Swaps in an antibody Fv against coenzyme PQQ synthesis protein D

The target was bacterial coenzyme PQQ synthesis protein D: MPLTPDARPALWRLARLDFDPVRGQRVLLYPEGAMLLNGTGAAILELCDGRRTLADIAGELGARYGGADLLADVTEYLNALEQREMVRDAR

The starting Fv, numbered sequentially along each chain, was: VH: EVQLVQSGAEVKKPGSSVKVSCKASGGSFRIYGISWVRQAPGQGLEWMGVIIALPRDINYAQKFQGRVTITADESTSTAYMELSSLRSEDTAVYYCARPQFGFPLGSADYWGQGTLVTVSS VL: NFMLTQPHSVSESPGKTVTISCTRSSGSIGSSFVQWYQQRPGSAPTTVIYENNKRPSGVPDRFSGSIDSSSNSASLTISGLKTEDEADYYCQSYDYSLKTLVFGGGTKLTVL

Structure prediction before any mutation:
């Protein structure tokens, strides 16, 4: 199901954020592998706690980035990860 | 669907500069790496650099360091690549590209149509 | 920093199978994902394989990718070759230390 602004995104139960000290990069770890993340992608996923709405996540990141309106950006990112079954709506 | 639309072809004299634009629509631009890749006639793909607009993070290929400037205008969803001190060997098609979501850093899946830059006297 | 080396050209008959190699010069091929792009004359490249062995939607299952740690290489395999597969093919990986994309030199596939 596509995530909407009122969804409450959370990482898939078997996925977690970690840091890869060899590459100096944040990663999303899952049973079949790891996805290396850019800084913004990692920041979005750090806020996916199942309590914040997607809109809340976009608002917090927008505030960090000079008041940018990131709703469309965060929506696209999280829905692509939802399609890969790495993120779900925890509602 | 993501589309990247680039500015039109240019003819330039040696020693001048060129600035190519790449406008994104139908998807996010600012939080992905926008790469610039060129291809000289009959040659392979040569990566020039990347920008992530938020937070701003720019990396250039060493070959182009000092001649290339990559920028972005977040309000118009447009990235720019400027190459200075042009030489005839800079004649190439210049592409912008963005990763598809779910790829790690440093892939190139949505491509602009290319901009031919011809450097001749 | 590393290089990716591909054969300059390969050819094979329709219906047959071809494999295009992509050898990494230093560091492990497995340390970063390998992508494969197809480029037809006059067109921008398109992705046929991402993350070593995954196909984007719309890419036929006769395209497959693999990596081999013993030869430090990636391979693109195209089975059931069709004439529309005639194109240039590029492998690509990412250099995490330099934060750069690295492309192979490209392989021209001819389908005879």
């Amino acid at each position: 199901m596509p995530l909407t602004p009122d969804a409450r995104p959370a990482l898939w139960r078997l996925a977690r954020l970690d840091f890869d000290p060899v590459r100096g990069q944040r990663v999303l770890l899952y049973p079949e592998g790891a996805m290396l993340l850019n800084g913004t992608g990692a920041a979005i996923l750090e806020l996916c706690d199942g309590r914040r709405t997607l809109a809340d996540i976009a608002g917090e990141l927008g505030a960090r980035y000079g008041g940018a309106d990131l709703l469309a950006d965060v929506t696209e990112y999280l829905n692509a990860l939802e399609q890969r079954e790495m993120v779900r709506d925890a509602r | 669907e993501v589309q990247l639309v680039q500015s039109g072809a240019e003819v330039k004299k040696p020693g001048s500069s060129v600035k190519v634009s790449c406008k994104a629509s139908g998807g996010s631009f600012r939080i992905y790496g926008i790469s610039w890749v060129r291809q000289a006639p009959g040659q392979g793909l040569e990566w020039m650099g990347v920008i992530i607009a938020l937070p701003r993070d720019i990396n250039y290929a060493q070959k182009f360091q000092g001649r290339v400037t990559i920028t972005a205008d977040e309000s118009t969803s447009t990235a720019y690549m400027e190459l200075s001190s042009l030489r005839s060997e800079d004649t190439a098609v210049y592409y912008c590209a963005r990763p598809q979501f779910g790829f790690p850093l440093g892939s190139a899946d949505y491509w602009g149509q290319g901009t031919l830059v011809t450097v001749s006297s | 920093n590393f290089m990716l080396t591909q054969p300059h050209s390969v050819s094979e008959s329709p219906g047959k199978t071809v494999t295009i190699s992509c050898t990494r010069s230093s560091g492990s091929i497995g340390s970063s994902f390998v992508q494969w792009y197809q480029q037809r004359p006059g067109s921008a490249p398109t992705t046929v394989i991402y993350e070593n062995n995954k196909r984007p939607s719309g890419v036929p299952d006769r395209f497959s990718g693999s990596i081999d740690s013993s030869s430090n290489s990636a391979s693109l395999t195209i089975s059931g070759l069709k004439t529309e597969d005639e194109a240039d093919y590029y492998c690509q990986s990412y250099d995490y230390s330099l934060k750069t994309l690295v492309f192979g030199g490209g392989t021209k596939l001819t389908v005879l």

All structures and binding outcomes below were computed, and none was measured.

Candidate 1. The starting Fv, the first template, received I to S at heavy position 31 in CDR-H1, where isoleucine lay against target T40, D73 and Y77 and hydrogen-bonded through its backbone to target N38. Predicted binding was much weaker, with no reliable pose. Serine was probably too small and polar to cover this patch.

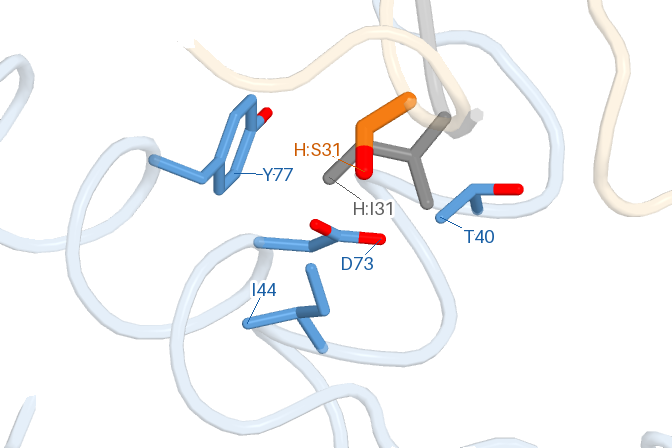
Heavy I31 to S near target T40, D73 and Y77, with the old side chain gray, the new one orange and target residues blue. Dashes in these pictures mark polar contacts in a single prediction; the text follows the consensus of the predictions, so the two can differ.

Candidate 2. R was swapped to K at heavy position 30, where arginine formed a salt bridge with target D73 and a hydrogen bond to the target D69 backbone. The modelled interaction was essentially unchanged, and the template stayed. Lysine kept both links, suggesting that either long, positive side chain could serve.

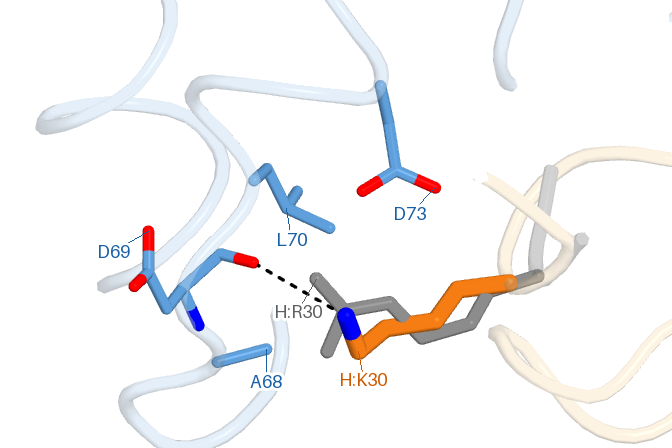
Heavy R30 to K near target D69, L70 and D73.

Candidate 3. R to Q at heavy position 30 came with Y to E at heavy position 32. The arginine had held target D69 and D73, while the tyrosine only grazed target E76 and Y77. The pair was expected to hurt badly, and no dependable pose emerged. Removing positive charge and adding negative charge beside an acidic surface was a plausible cause, though neither swap was isolated.

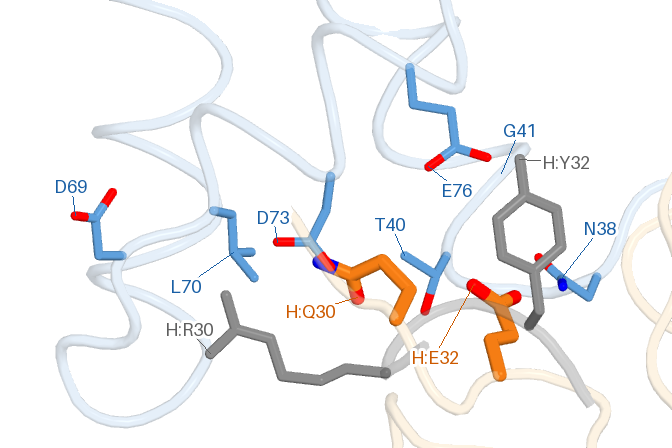
Heavy R30 to Q and Y32 to E, laid onto the template's pose near target D69, D73 and E76.

Candidate 4. F to D at heavy position 101 in CDR-H3 replaced a ring resting on target Y77 and A80. Predicted binding stayed about level, and the template was retained. Aspartate sat near the like-charged target E76, but heavy Y32 now met target Y77, perhaps compensating for the lost ring.

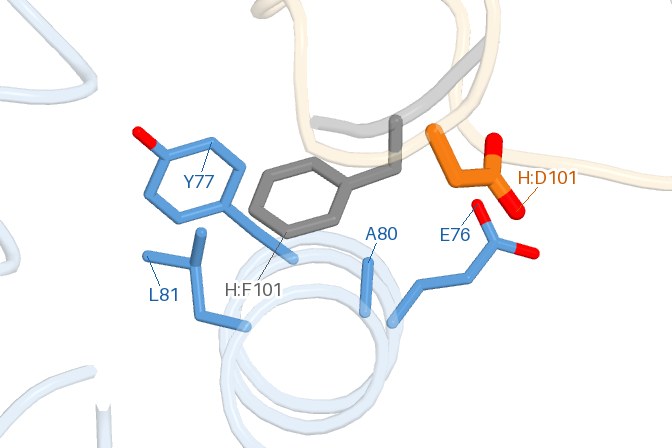
Heavy F101 to D near target E76, Y77 and A80.

Candidate 5. F to Y at heavy position 101 was combined with L to P at heavy position 105. The phenylalanine had touched target Y77 and A80, and the leucine target N38. The candidate was predicted to bind more tightly and became the template. Heavy Y101 made a backbone hydrogen bond to target R84, while heavy P105 had no lasting contact. Heavy Y32 reached target Y77, and heavy F103 reached target Q25 and L36. The loop may have settled differently, but neither swap could be credited alone.

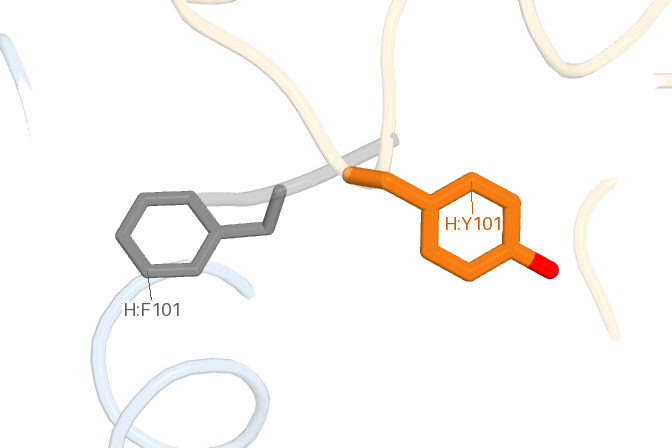
Heavy F101 to Y, with the old binder laid onto the new pose and no target residue close enough to draw.

Candidate 6. L was swapped to F at heavy position 54 in CDR-H2, where leucine touched target Y65 and made a backbone hydrogen bond to target T40. The modelled interaction got far weaker, and the Fv could not be placed reliably. The rigid ring may have been too bulky for the site.

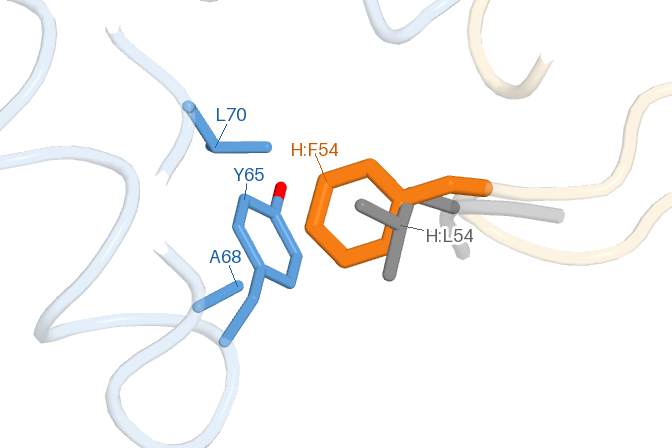
Heavy L54 to F near target Y65, A68 and L70.

Candidate 7. G to P at heavy position 102 changed a residue with no stable target contact in the template. The swap was expected to help and was carried forward. Proline lay against target Y77 and A80, with a backbone hydrogen bond to target N38. The pose shifted: heavy Y32 gained a hydrogen bond to target E76, heavy R98 lost its salt bridge to that residue, and heavy I31 lost its bond to target N38. Proline probably supplied nonpolar surface while stiffening the loop.

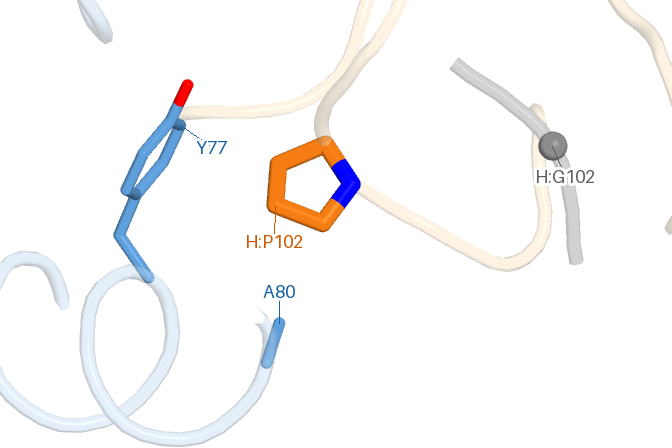
Heavy G102 to P near target Y77 and A80, with the old binder laid onto the new pose.

Candidate 8. I was swapped to M at heavy position 31, which now rested on target D73, E76 and Y77. Predicted binding fell sharply. Methionine touched target T40, I44 and D73, while heavy R30 and P102 lost some packing. Together with the serine result, this suggested a need for isoleucine's compact, branched shape.

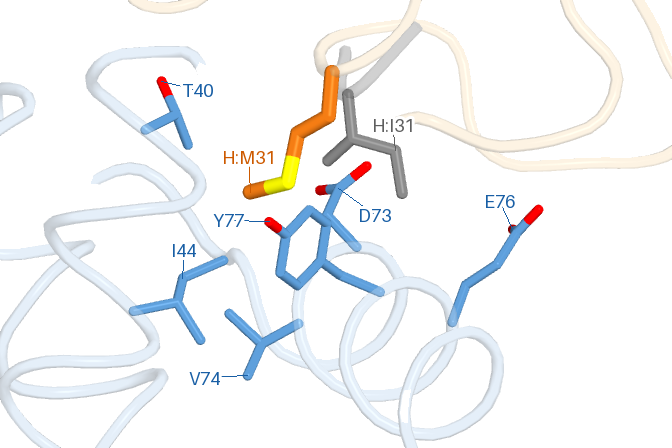
Heavy I31 to M near target T40, I44, D73 and Y77.

Candidate 9. F to W at heavy position 103 accompanied S to E at light position 31 in CDR-L1. The phenylalanine sat among target M35, Y77, A80, L81 and R84, and the serine made a backbone hydrogen bond to target R23. The modelled interaction got weaker. Glutamate kept that bond, but tryptophan lost target R84, and light Y96 lost its backbone bond to target Q25. The larger ring may have displaced its neighbours, although either swap could have been responsible.

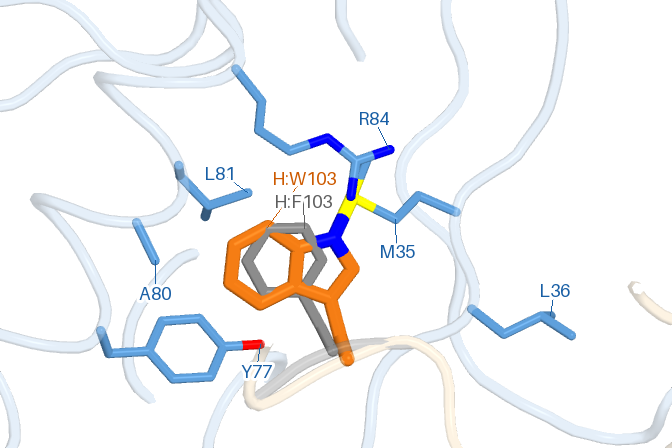
Heavy F103 to W near target M35, Y77, A80, L81 and R84.

Candidate 10. P to F at heavy position 55 in CDR-H2 replaced a residue touching target G39, T40 and Y65. Predicted binding tightened, making this the template. Phenylalanine covered target T40, A43 and Y65. Heavy L54 traded its hydrogen bond to target T40 for packing, and heavy P104 met target L37 and N38. The broader ring probably fitted this uncharged surface more fully.

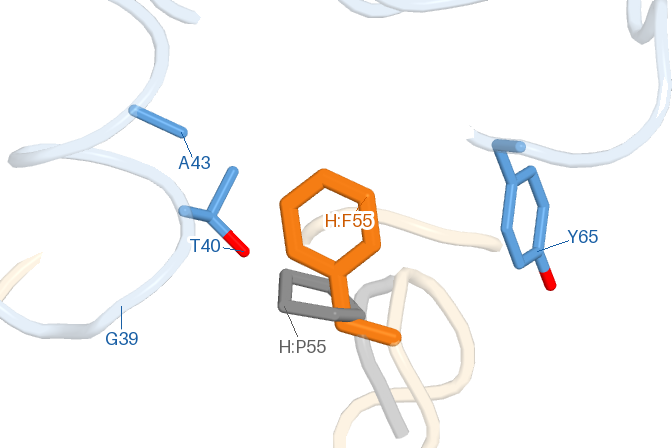
Heavy P55 to F near target G39, T40, A43 and Y65.

Candidate 11. P was swapped to A at heavy position 102, where proline contacted target N38, Y77 and A80. This was expected to hurt greatly. Alanine retained only target Y77, and neighbouring heavy F103 and P104 lost some packing. Like glycine, it apparently lacked the ring needed to fill the site and brace the loop.

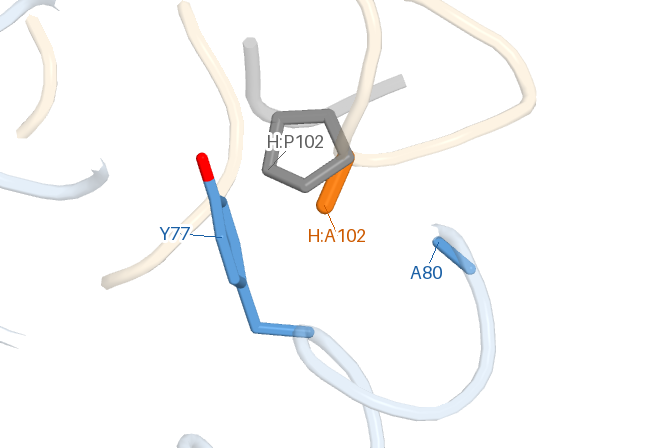
Heavy P102 to A near target Y77 and A80.

Candidate 12. L to Q at heavy position 54 replaced a side chain lying against target T40, Y65 and L70. The candidate was predicted to bind far more weakly, and its pose was uncertain. A polar amide probably suited this largely nonpolar patch poorly, and the earlier phenylalanine result implied that shape mattered too.

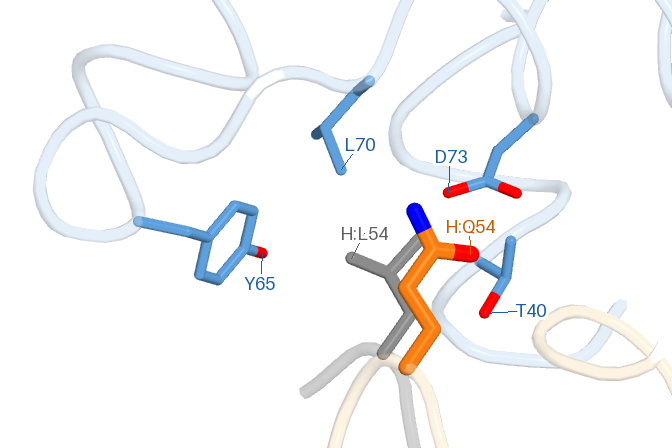
Heavy L54 to Q near target T40, Y65 and L70.

Candidate 13. S was swapped to G at heavy position 28 in CDR-H1, where serine hydrogen-bonded to target D73 and, through its backbone, to target E76. The modelled interaction weakened markedly. Glycine merely brushed those residues, probably because it had no hydroxyl and loosened the backbone.

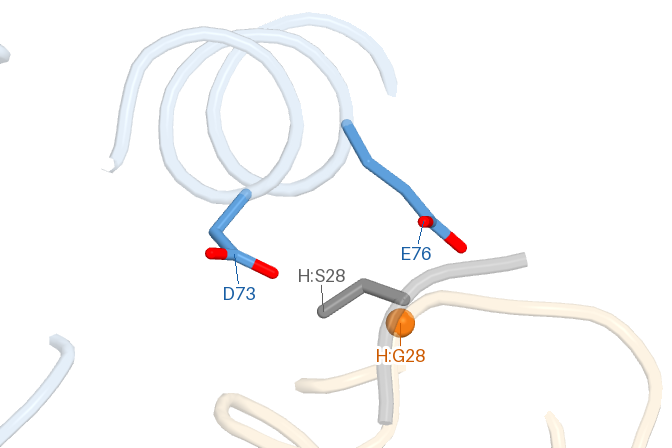
Heavy S28 to G near target D73 and E76.

Candidate 14. Y to N at heavy position 32 came with F to I at heavy position 55. The tyrosine had hydrogen-bonded to target E76, and the phenylalanine had covered target T40, A43 and Y65. Predicted binding was far weaker. Asparagine scarcely reached target E76, and isoleucine touched target G39 and Y65. Both replacements may have been too short, but their effects were not separated.

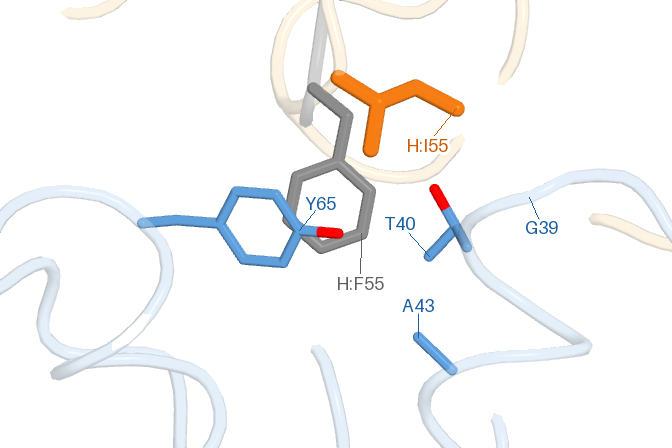
Heavy F55 to I near target G39, T40, A43 and Y65.

Candidate 15. E to Y at light position 51 in CDR-L2 replaced the salt-bridge partner of target R84. The swap was expected to hurt severely. Tyrosine leaned on that arginine, while heavy F103 lost target A80 and R84 and heavy P102 lost its bond to target N38. Packing apparently could not replace the charge pair.

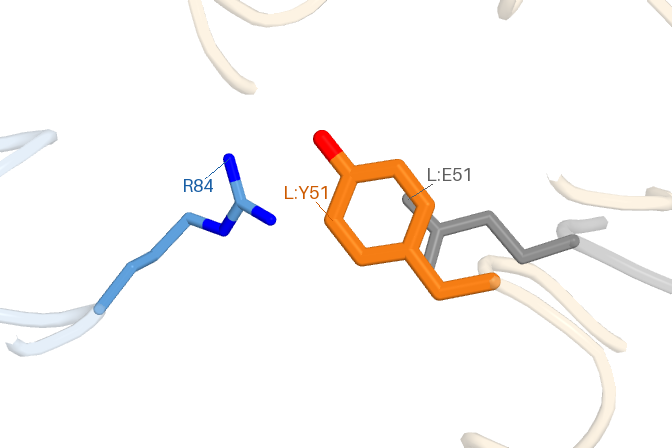
Light E51 to Y near target R84.

Candidate 16. E to R at light position 51 changed the same partner of target R84. The modelled interaction got much weaker. Positive charges now sat close together, and heavy P102 and P104 lost contacts around target N38. Repulsion probably compounded the loss of the salt bridge.

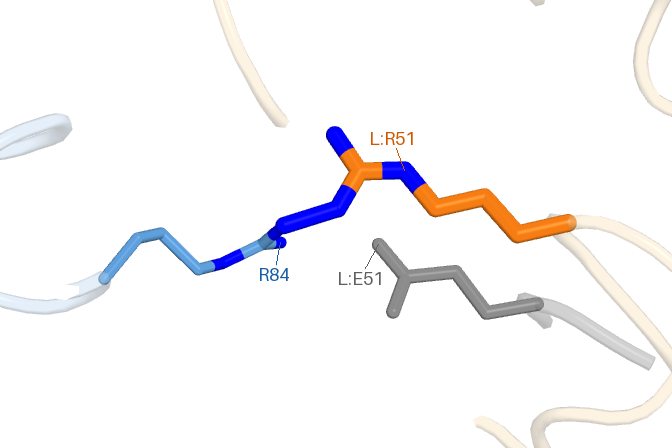
Light E51 to R near target R84.

Candidate 17. F was swapped to I at heavy position 103, whose ring lay among target M35, Y77, A80, L81 and R84. Predicted binding dropped steeply. Isoleucine touched target L37 and L81 and made a backbone hydrogen bond to target R84, while heavy P102 and P104 lost contacts with target N38. It probably could not span the hydrophobic patch as the ring had.

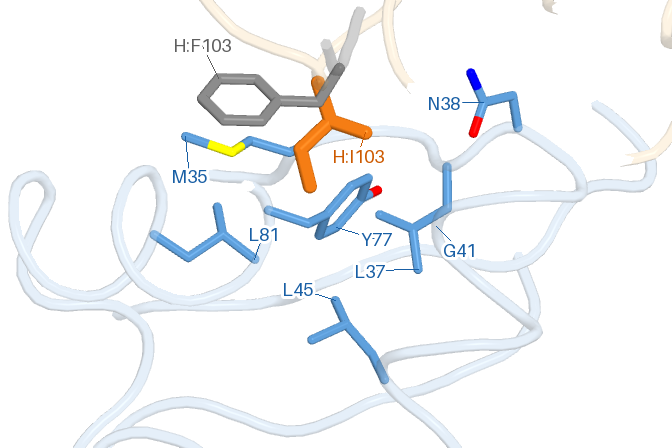
Heavy F103 to I near target M35, L37, Y77 and L81.

The best design overall was candidate 10: VH: EVQLVQSGAEVKKPGSSVKVSCKASGGSFRIYGISWVRQAPGQGLEWMGVIIALFRDINYAQKFQGRVTITADESTSTAYMELSSLRSEDTAVYYCARPQYPFPPGSADYWGQGTLVTVSS VL: NFMLTQPHSVSESPGKTVTISCTRSSGSIGSSFVQWYQQRPGSAPTTVIYENNKRPSGVPDRFSGSIDSSSNSASLTISGLKTEDEADYYCQSYDYSLKTLVFGGGTKLTVL

It carried P to F at position 55, F to Y at position 101, G to P at position 102 and L to P at position 105, all in the heavy chain. It was predicted to bind far more tightly than the starting Fv, with a confidently modelled interface.

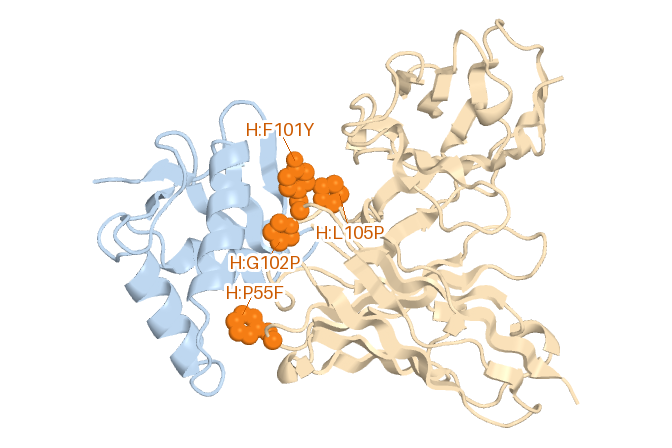
The final complex, with the target pale blue, the binder pale orange and side chains that differ from the start as orange spheres.

The predictions favored closely fitted nonpolar side chains: proline at heavy 102 and phenylalanine at heavy 103 against target Y77 and A80, isoleucine at heavy 31 on the same helix, and leucine at heavy 54 with phenylalanine at heavy 55 around target T40 and Y65. They also favored partners for the target's charges: serine at heavy 28 and arginine or lysine at heavy 30 for target D73, glutamate at light 51 for target R84 and, less certainly, tyrosine at heavy 32 for target E76. Heavy 101 appeared tolerant. The swaps to avoid, by these predictions, were polar or differently shaped residues at heavy 31 and 54, smaller ones at heavy 28, 102 and 103, and those that broke the salt bridge at light 51.